User: The target is a uracil-DNA glycosylase family protein from Micrococcales.

Target sequence: MRQQGWQPLYTASANARIVVIGQAPGRRAQSSGVPWDDASGKNLIDWLGVTEEQFRNPNLFSLLPMDFYYPGAGRSGDLPPRKGFADRWHPPLLALMPDIRLTLLIGRYAQMRYLPSARHDTLTDTVRNYRRFMPQQFPLVHPSPLNFRWKTKNPWFATDVLPELRTHVRAALDYTVTRELSTQSGRNPEHPDRECENR

Starting nanobody, numbered sequentially along the chain: EVQLVESGGGLVQAGGSLRLSCAASGFVDSFRSYDWYRQAPGKQRVVVASIRSDGIRFYSNSVKGRFTISRDNAKNTVYLQMNSLKPEDTAVYYCAANVQRSDGGYYYLYWGQGTQVTVSS

Computed backbone of the complex, before any changes:
Amino acid sequence: MRQQGWQPLYTASANARIVVIGQAPGRRAQSSGVPWDDASGKNLIDWLGVTEEQFRNPNLFSLLPMDFYYPGAGRSGDLPPRKGFADRWHPPLLALMPDIRLTLLIGRYAQMRYLPSARHDTLTDTVRNYRRFMPQQFPLVHPSPLNFRWKTKNPWFATDVLPELRTHVRAALDYTVTRELSTQSGRNPEHPDRECENR
Amino acid sequence: EVQLVESGGGLVQAGGSLRLSCAASGFVDSFRSYDWYRQAPGKQRVVVASIRSDGIRFYSNSVKGRFTISRDNAKNTVYLQMNSLKPEDTAVYYCAANVQRSDGGYYYLYWGQGTQVTVSS
């Protein structure tokens, strides 16, 4: 697949705040070379409550699927991500992103890799019990439009899960960076108690 | 293994100040940041401030200009100075240490037990 002239579809930046671990690129996204450039991506952006500009900003979102290439079509959907691919490529990329505060785990393959305590639970139960993994991790079902029957059967997803997801996403992204003189440079440490006492 | 103990919480009038402390012990080689999170009643725990190992600080916009995170390396202690406190700042405040895992780069958060901050109107 990568040897067919396709480019790997992932984004990573040292400044990313949220990492999105999905299954693999869809066929349209692979053809365009833009991660999540399909109907599933539009739904995901809506679920997260962010703009497309924010979602596409690598300083906010790292898009880090279990396989960086479209795996091909299967009988009832896309083929699974290649075994061992994430084990090789995720660790060095995650190590370079110290500011990640939220990991989104979309679908069974991501959740099996990153939520071992839930490996014996159904996907539905894992997503229903998302609070167990907060604030670091948030399990989701795949945002495919074809997943509409699951959403109809599980109305708590729209009424409980998505509002909490949006709150946590907003909190991770709504921040300000500052740099001030600190105690870490070998100078005399700034003493916070003096500052408090003088006020 | 990292252990974190928070202190300095309490009851304060709106407009007042508090200083939280987080004493860290058992520090790990791959420390990335120390964070302050808070959890208001009935809500999820969210990050409000972080200080990275390179000294860069992050603040949620809800506390920017009112809260200051700092670290004393000699005491291995992280502070949160909270000024101009509002009733919506009422929460349990948690110190967390963000540590790179030894098995290949995925981060791990160690948590303190939390300290209650209550801001009365």

Advisor: All structures and changes in binding here are predicted, not measured.

User: The first trial mutates the binder from D to L at position 35. D35 forms a salt bridge with target R101. What happens?

Advisor: Predicted affinity falls sharply, so the starting design remains the reference, the best so far. The variant cannot be placed reliably on the target, plausibly because leucine offers R101 no opposite charge.

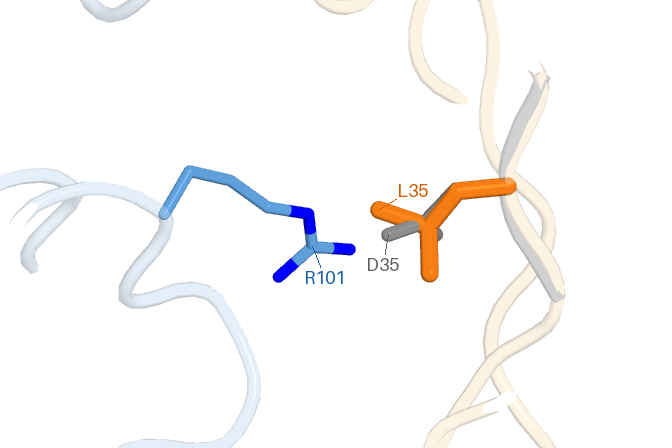
D to L at position 35, overlaid on the reference pose, with the old side chain gray, the new one orange and target R101 blue. Here and below, any dashes link polar atoms that lie close in one sampled model; the description keeps to bonds found in a majority of the models.

User: What about R to S at position 57? R57 makes a backbone-to-backbone hydrogen bond with target T178, in a strand.

Advisor: This variant is predicted to bind far worse and has no trustworthy pose. Serine can make the same backbone bond, so that contact alone does not explain the loss. Perhaps a larger side chain helps support the pairing.

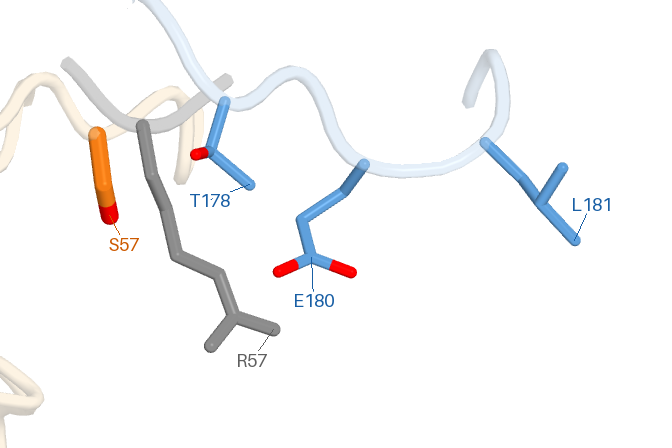
R to S at position 57, near target T178, E180 and L181.

User: And R to Y at position 32 with R to L at position 57? R32 hydrogen-bonds to the backbone of target L94 and rests against P98, while R57 pairs with target T178.

Advisor: Together they are predicted to impair binding severely. No dependable pose emerges, and the blame cannot be divided between them.

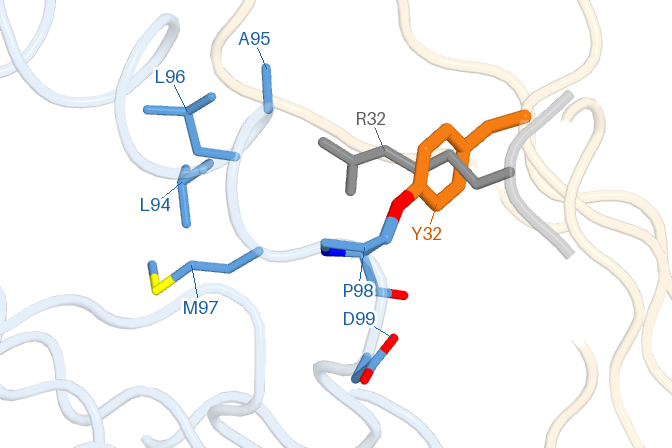
R to Y at position 32, beside target L94 through D99.

User: Next come S to R at position 33, N to L at position 98 and Q to F at position 100. S33 only grazes target R101, N98 grazes target P98, I100 and R101, and Q100 grazes target A95.

Advisor: Predicted affinity rises greatly, and all three mutations enter the reference. R33 hydrogen-bonds to the backbone of target P98 and I100 and lies against R101 despite their like charges. L98 meets target P98, and F100 covers the target's helical P91, L94 and A95.

The pose also shifts. Binder G104 gains a backbone hydrogen bond to target R113, binder Y107 packs against target A95 and bonds to its backbone, and binder R32 loses its bond to target L94. Larger side chains probably fill a loose interface, though no single mutation can take the credit.

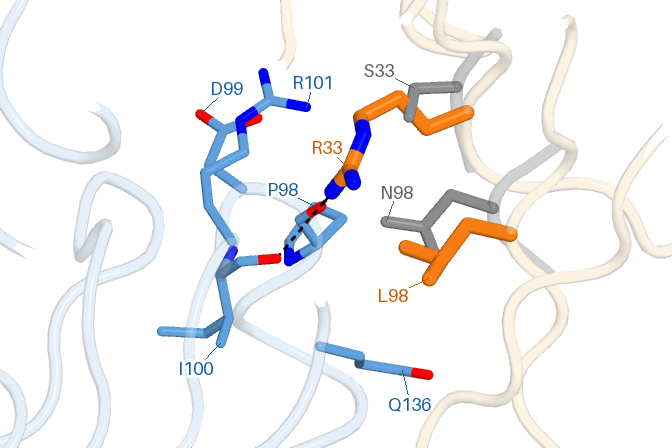
S to R at position 33 and N to L at position 98, with target P98 through R101 and Q136.

User: How about R to L at position 57, F to R at position 58 and Y to E at position 108? R57 pairs with target T178, F58 leans on target Y175, and Y108 brushes target Q136.

Advisor: The combination is predicted to weaken binding and is dropped. L57 keeps the pairing and adds contact with target R179, while E108 has no lasting partner. R58 still touches target Y175 and forms a salt bridge with D99, but sits near the target's R17 and R101. That repulsion may outweigh new hydrogen bonds from binder Q44 and Y107, although the trial does not isolate it.

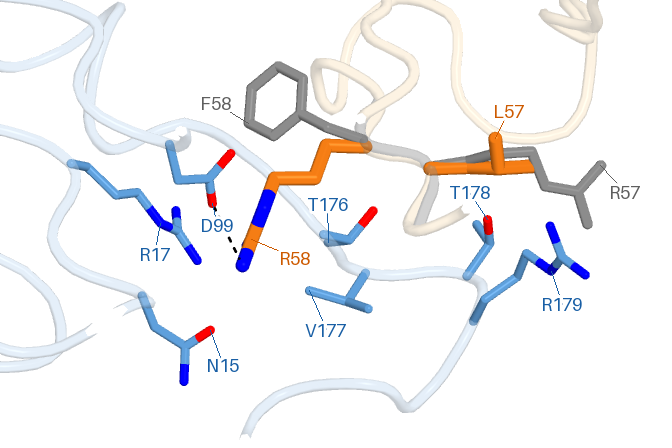
F to R at position 58 and R to L at position 57, with target R17, D99 and T176 through R179.

User: What follows from R to E at position 33 with Y to Q at position 108? R33 bonds to the backbone of target P98 and I100 and lies against R101; Y108 skims target Q136.

Advisor: A large drop in affinity is predicted, and the pose becomes uncertain. Glutamate might seem a natural partner for target R101, but its side chain cannot donate arginine's hydrogen bonds. That is a possible cause, with the second mutation not ruled out.

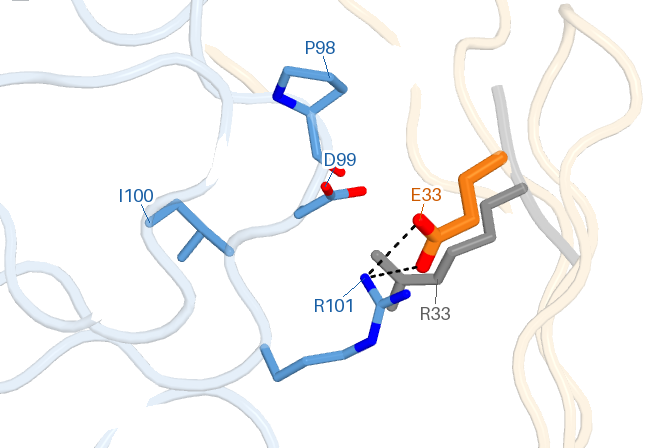
R to E at position 33, beside target P98, D99, I100 and R101.

User: And F to V at position 31? F31 has no consistent contact with the target.

Advisor: It is predicted to improve binding, and V31 joins the reference. Valine has no consistent contact either, though binder Y107 gains a hydrogen bond to the backbone of target L94. The effect may be indirect, through the shape of the CDR1 loop.

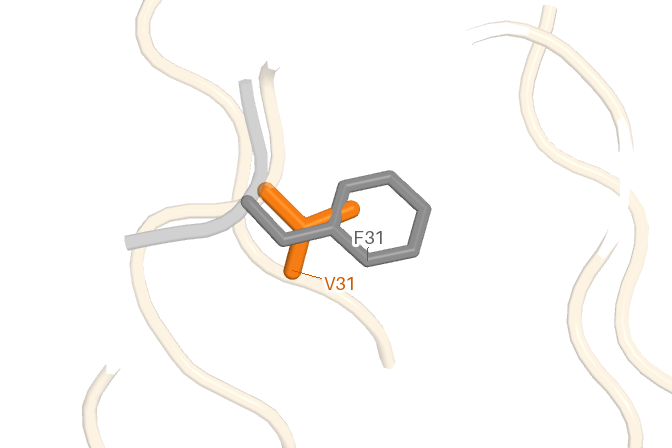
F to V at position 31, with no target residue close enough to draw.

User: Take R to Q at position 32 with R to I at position 57. R32 now bonds to the backbone of target A95, and R57 has a salt bridge to target E180 alongside its T178 pairing.

Advisor: Predicted binding is about the same, so the reference stands. Q32 only brushes target P98, and binder Y107 loses its bond to target L94. I57 keeps the pairing and packs against target T178 and E180, while binder G55 gains a backbone bond with E180. Gains and losses may cancel.

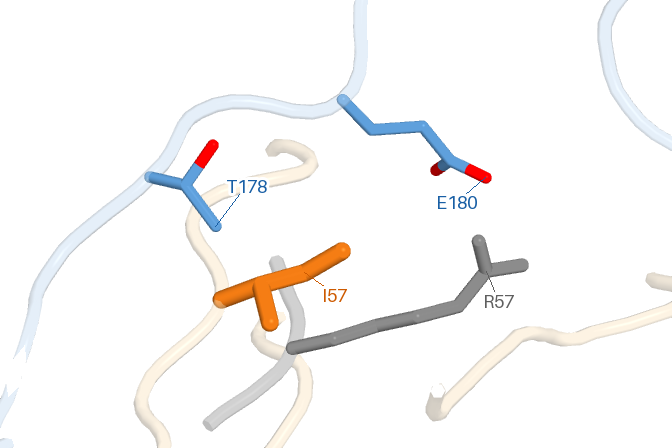
R to I at position 57, with target T178 and E180.

User: What about I to R at position 56, R to L at position 57 and Y to V at position 108? I56 lightly touches target V177 through R179, R57 holds target T178 and E180, and Y108 grazes target Q136.

Advisor: The set is predicted to be harmless but no better, and is not kept. R56 hydrogen-bonds to target N15 and rests on V177. L57 keeps its backbone bond and lies against target R179 and E180, and V108 stays marginal. The new contacts may merely offset the lost salt bridge.

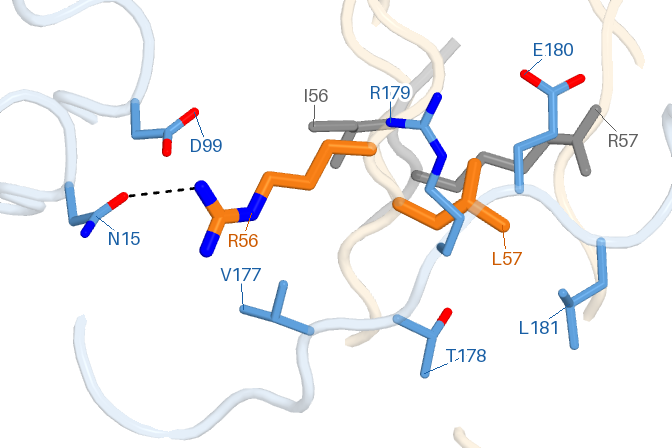
R to L at position 57 and I to R at position 56, with target N15, D99 and V177 through L181.

User: And I to T at position 56 alone, where I56 skims target V177, T178 and R179?

Advisor: Predicted affinity holds level, leaving the reference as it is. Threonine just brushes target V177, T178 and E180, suggesting that this side chain contributes little.

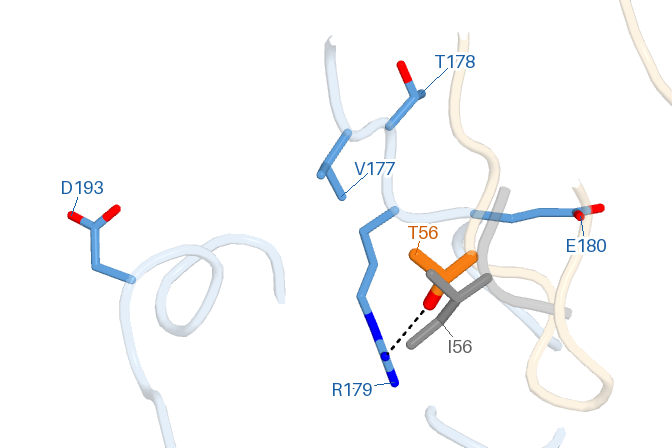
I to T at position 56, near target V177 through E180.

User: Next is R to L at position 57 with Y to M at position 59. R57 pairs with target T178 and bridges to E180, and Y59 pairs backbone to backbone with target T176.

Advisor: These are predicted to strengthen binding, and both pass into the reference. The backbone bonds persist, L57 lies along target T178, R179 and E180, and binder L98 settles against target P98. Leucine's packing may suit this strand, but earlier combinations containing it bring no predicted gain, and M59 shows no new contact. Neither can be credited alone.

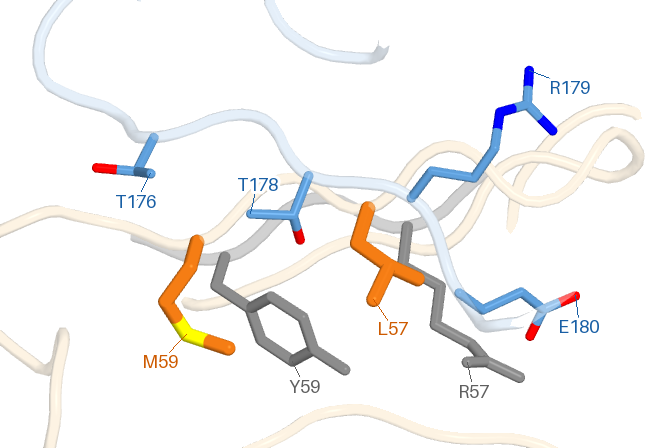
R to L at position 57 and Y to M at position 59, with target T176, T178, R179 and E180.

User: What does G to L at position 104 do? The backbone of G104 hydrogen-bonds to target R113.

Advisor: The mutation is predicted to be helpful and is carried forward. L104 keeps that bond without adding contacts of its own. Elsewhere, binder R32, Q44 and R45 gain packing against target P98, M134 and P135 respectively, while binder R32, R33 and Y107 each lose a hydrogen bond to the target's backbone. Leucine may stiffen the CDR3 loop, but the contacts give no clear explanation.

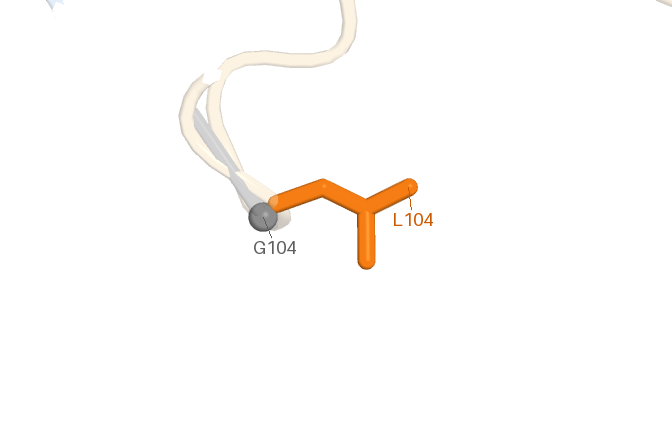
G to L at position 104, with no target residue near enough to show.

User: And R to F at position 33? R33 bonds to the backbone of target P98 and lies against R101.

Advisor: The variant is predicted to bind much worse, so R33 stays. F33 packs against target P98, D99 and R101, but its ring cannot supply the hydrogen bond. Binder S50 also loses its bond to target R101, and binder R71 and F100 lose packing against target E180 and P91 respectively. As with glutamate, the missing hydrogen-bond donor may be what matters.

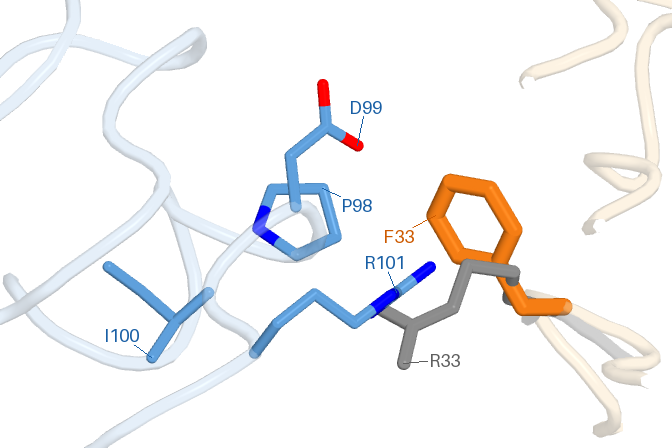
R to F at position 33, with target P98, D99, I100 and R101.

User: How about Y to N at position 108, where Y108 just reaches target Q136?

Advisor: Binding is predicted to be essentially unchanged, and the reference keeps tyrosine. Asparagine touches target Q136 just as lightly, so there is probably little to gain or lose.

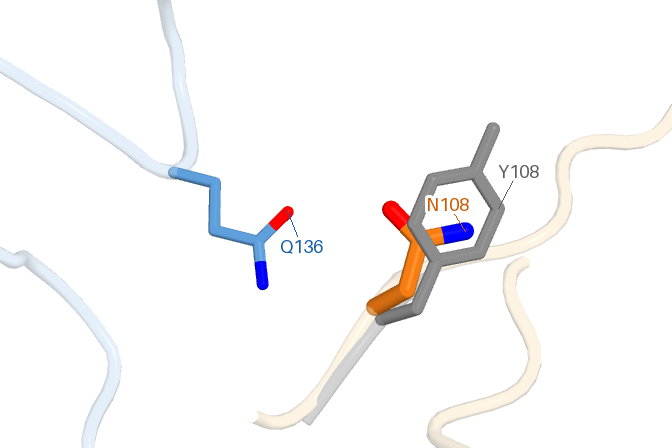
Y to N at position 108, beside target Q136.

User: What about G to L at position 105? G105 has glancing contacts with target P91, L94 and R113.

Advisor: This is predicted to be very harmful, and G105 stays. L105 packs against target P91, binder R32 regains its bond to target A95, and binder Y107 meets target M97. Those gains do not explain the loss. The loop may need glycine's small size or backbone freedom here.

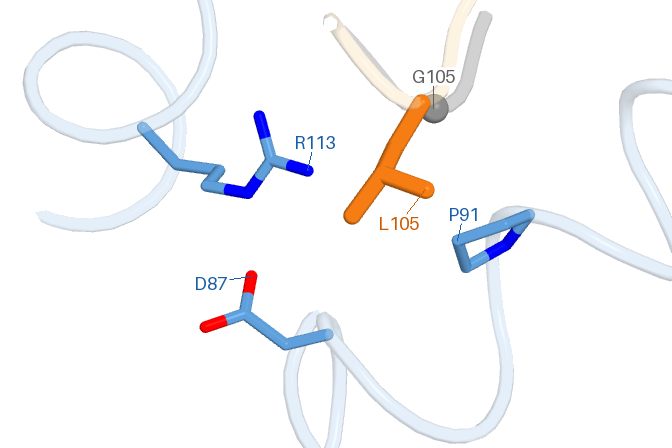
G to L at position 105, with target D87, P91 and R113.

User: And Y to M at position 108, again replacing a faint contact with target Q136?

Advisor: Predicted affinity stays about the same, and the mutation is not adopted. Methionine also only grazes target Q136, consistent with a tolerant position at the rim.

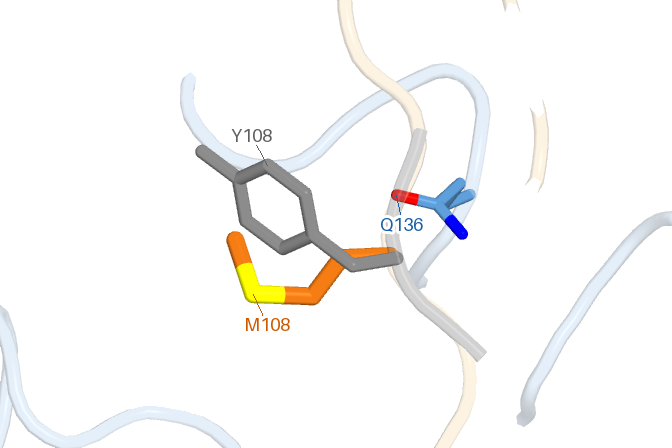
Y to M at position 108, beside target Q136.

User: What happens with D to Q at position 35? D35 still has its salt bridge to target R101.

Advisor: It is predicted to weaken binding greatly, so D35 remains. No reliable pose is found. Glutamine is polar but uncharged and fares poorly just as leucine does, which suggests that the negative charge matters.

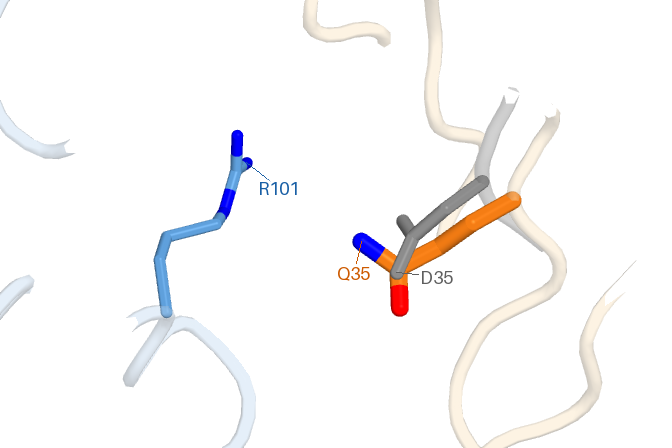
D to Q at position 35, with target R101.

User: Which design ranks highest, and what does this target want from a binder?

Advisor: The best is the reference established by G to L at position 104, and it is predicted to bind far better than the start. It differs from the start in carrying V31, R33, L57, M59, L98, F100 and L104.

Its sequence: EVQLVESGGGLVQAGGSLRLSCAASGFVDSVRRYDWYRQAPGKQRVVVASIRSDGILFMSNSVKGRFTISRDNAKNTVYLQMNSLKPEDTAVYYCAALVFRSDLGYYYLYWGQGTQVTVSS

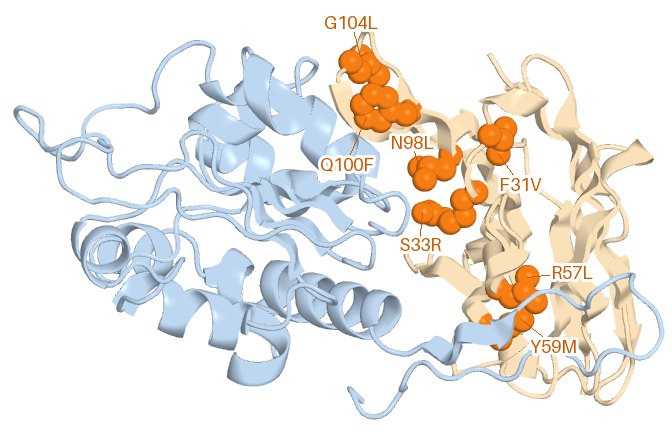
The whole final complex, with the target pale blue, the binder pale orange and side chains that differ from the start as orange spheres.

Around the target loop from P98 to R101, the predictions favor specific polar partners on the binder: negative D35 and hydrogen-bonding S50 for target R101, positive R52 for target D99, and R33 as a donor to the loop's backbone.

Along target D174 to E180, they favor backbone pairing through binder positions 55, 57, 59 and 61, with a sizeable side chain at 57 and probably an aromatic one at 58. L57 with M59 is the preferred combination among those tried.

The target patch of P91, L94, A95 and P98 appears to suit the binder's nonpolar and aromatic L98, F100 and Y107, while binder Y37, R45 and W111 cover target P135. Binder V31 and L104 are favored too, probably indirectly, and positions 56 and 108 seem tolerant.

The predictions argue against removing the binder's charge at 35, putting phenylalanine at 33, shrinking 57 to serine or replacing G105 with bulky leucine. Glutamate at 33, tyrosine at 32 and arginine at 58 also look unfavorable, though each appears only alongside other mutations.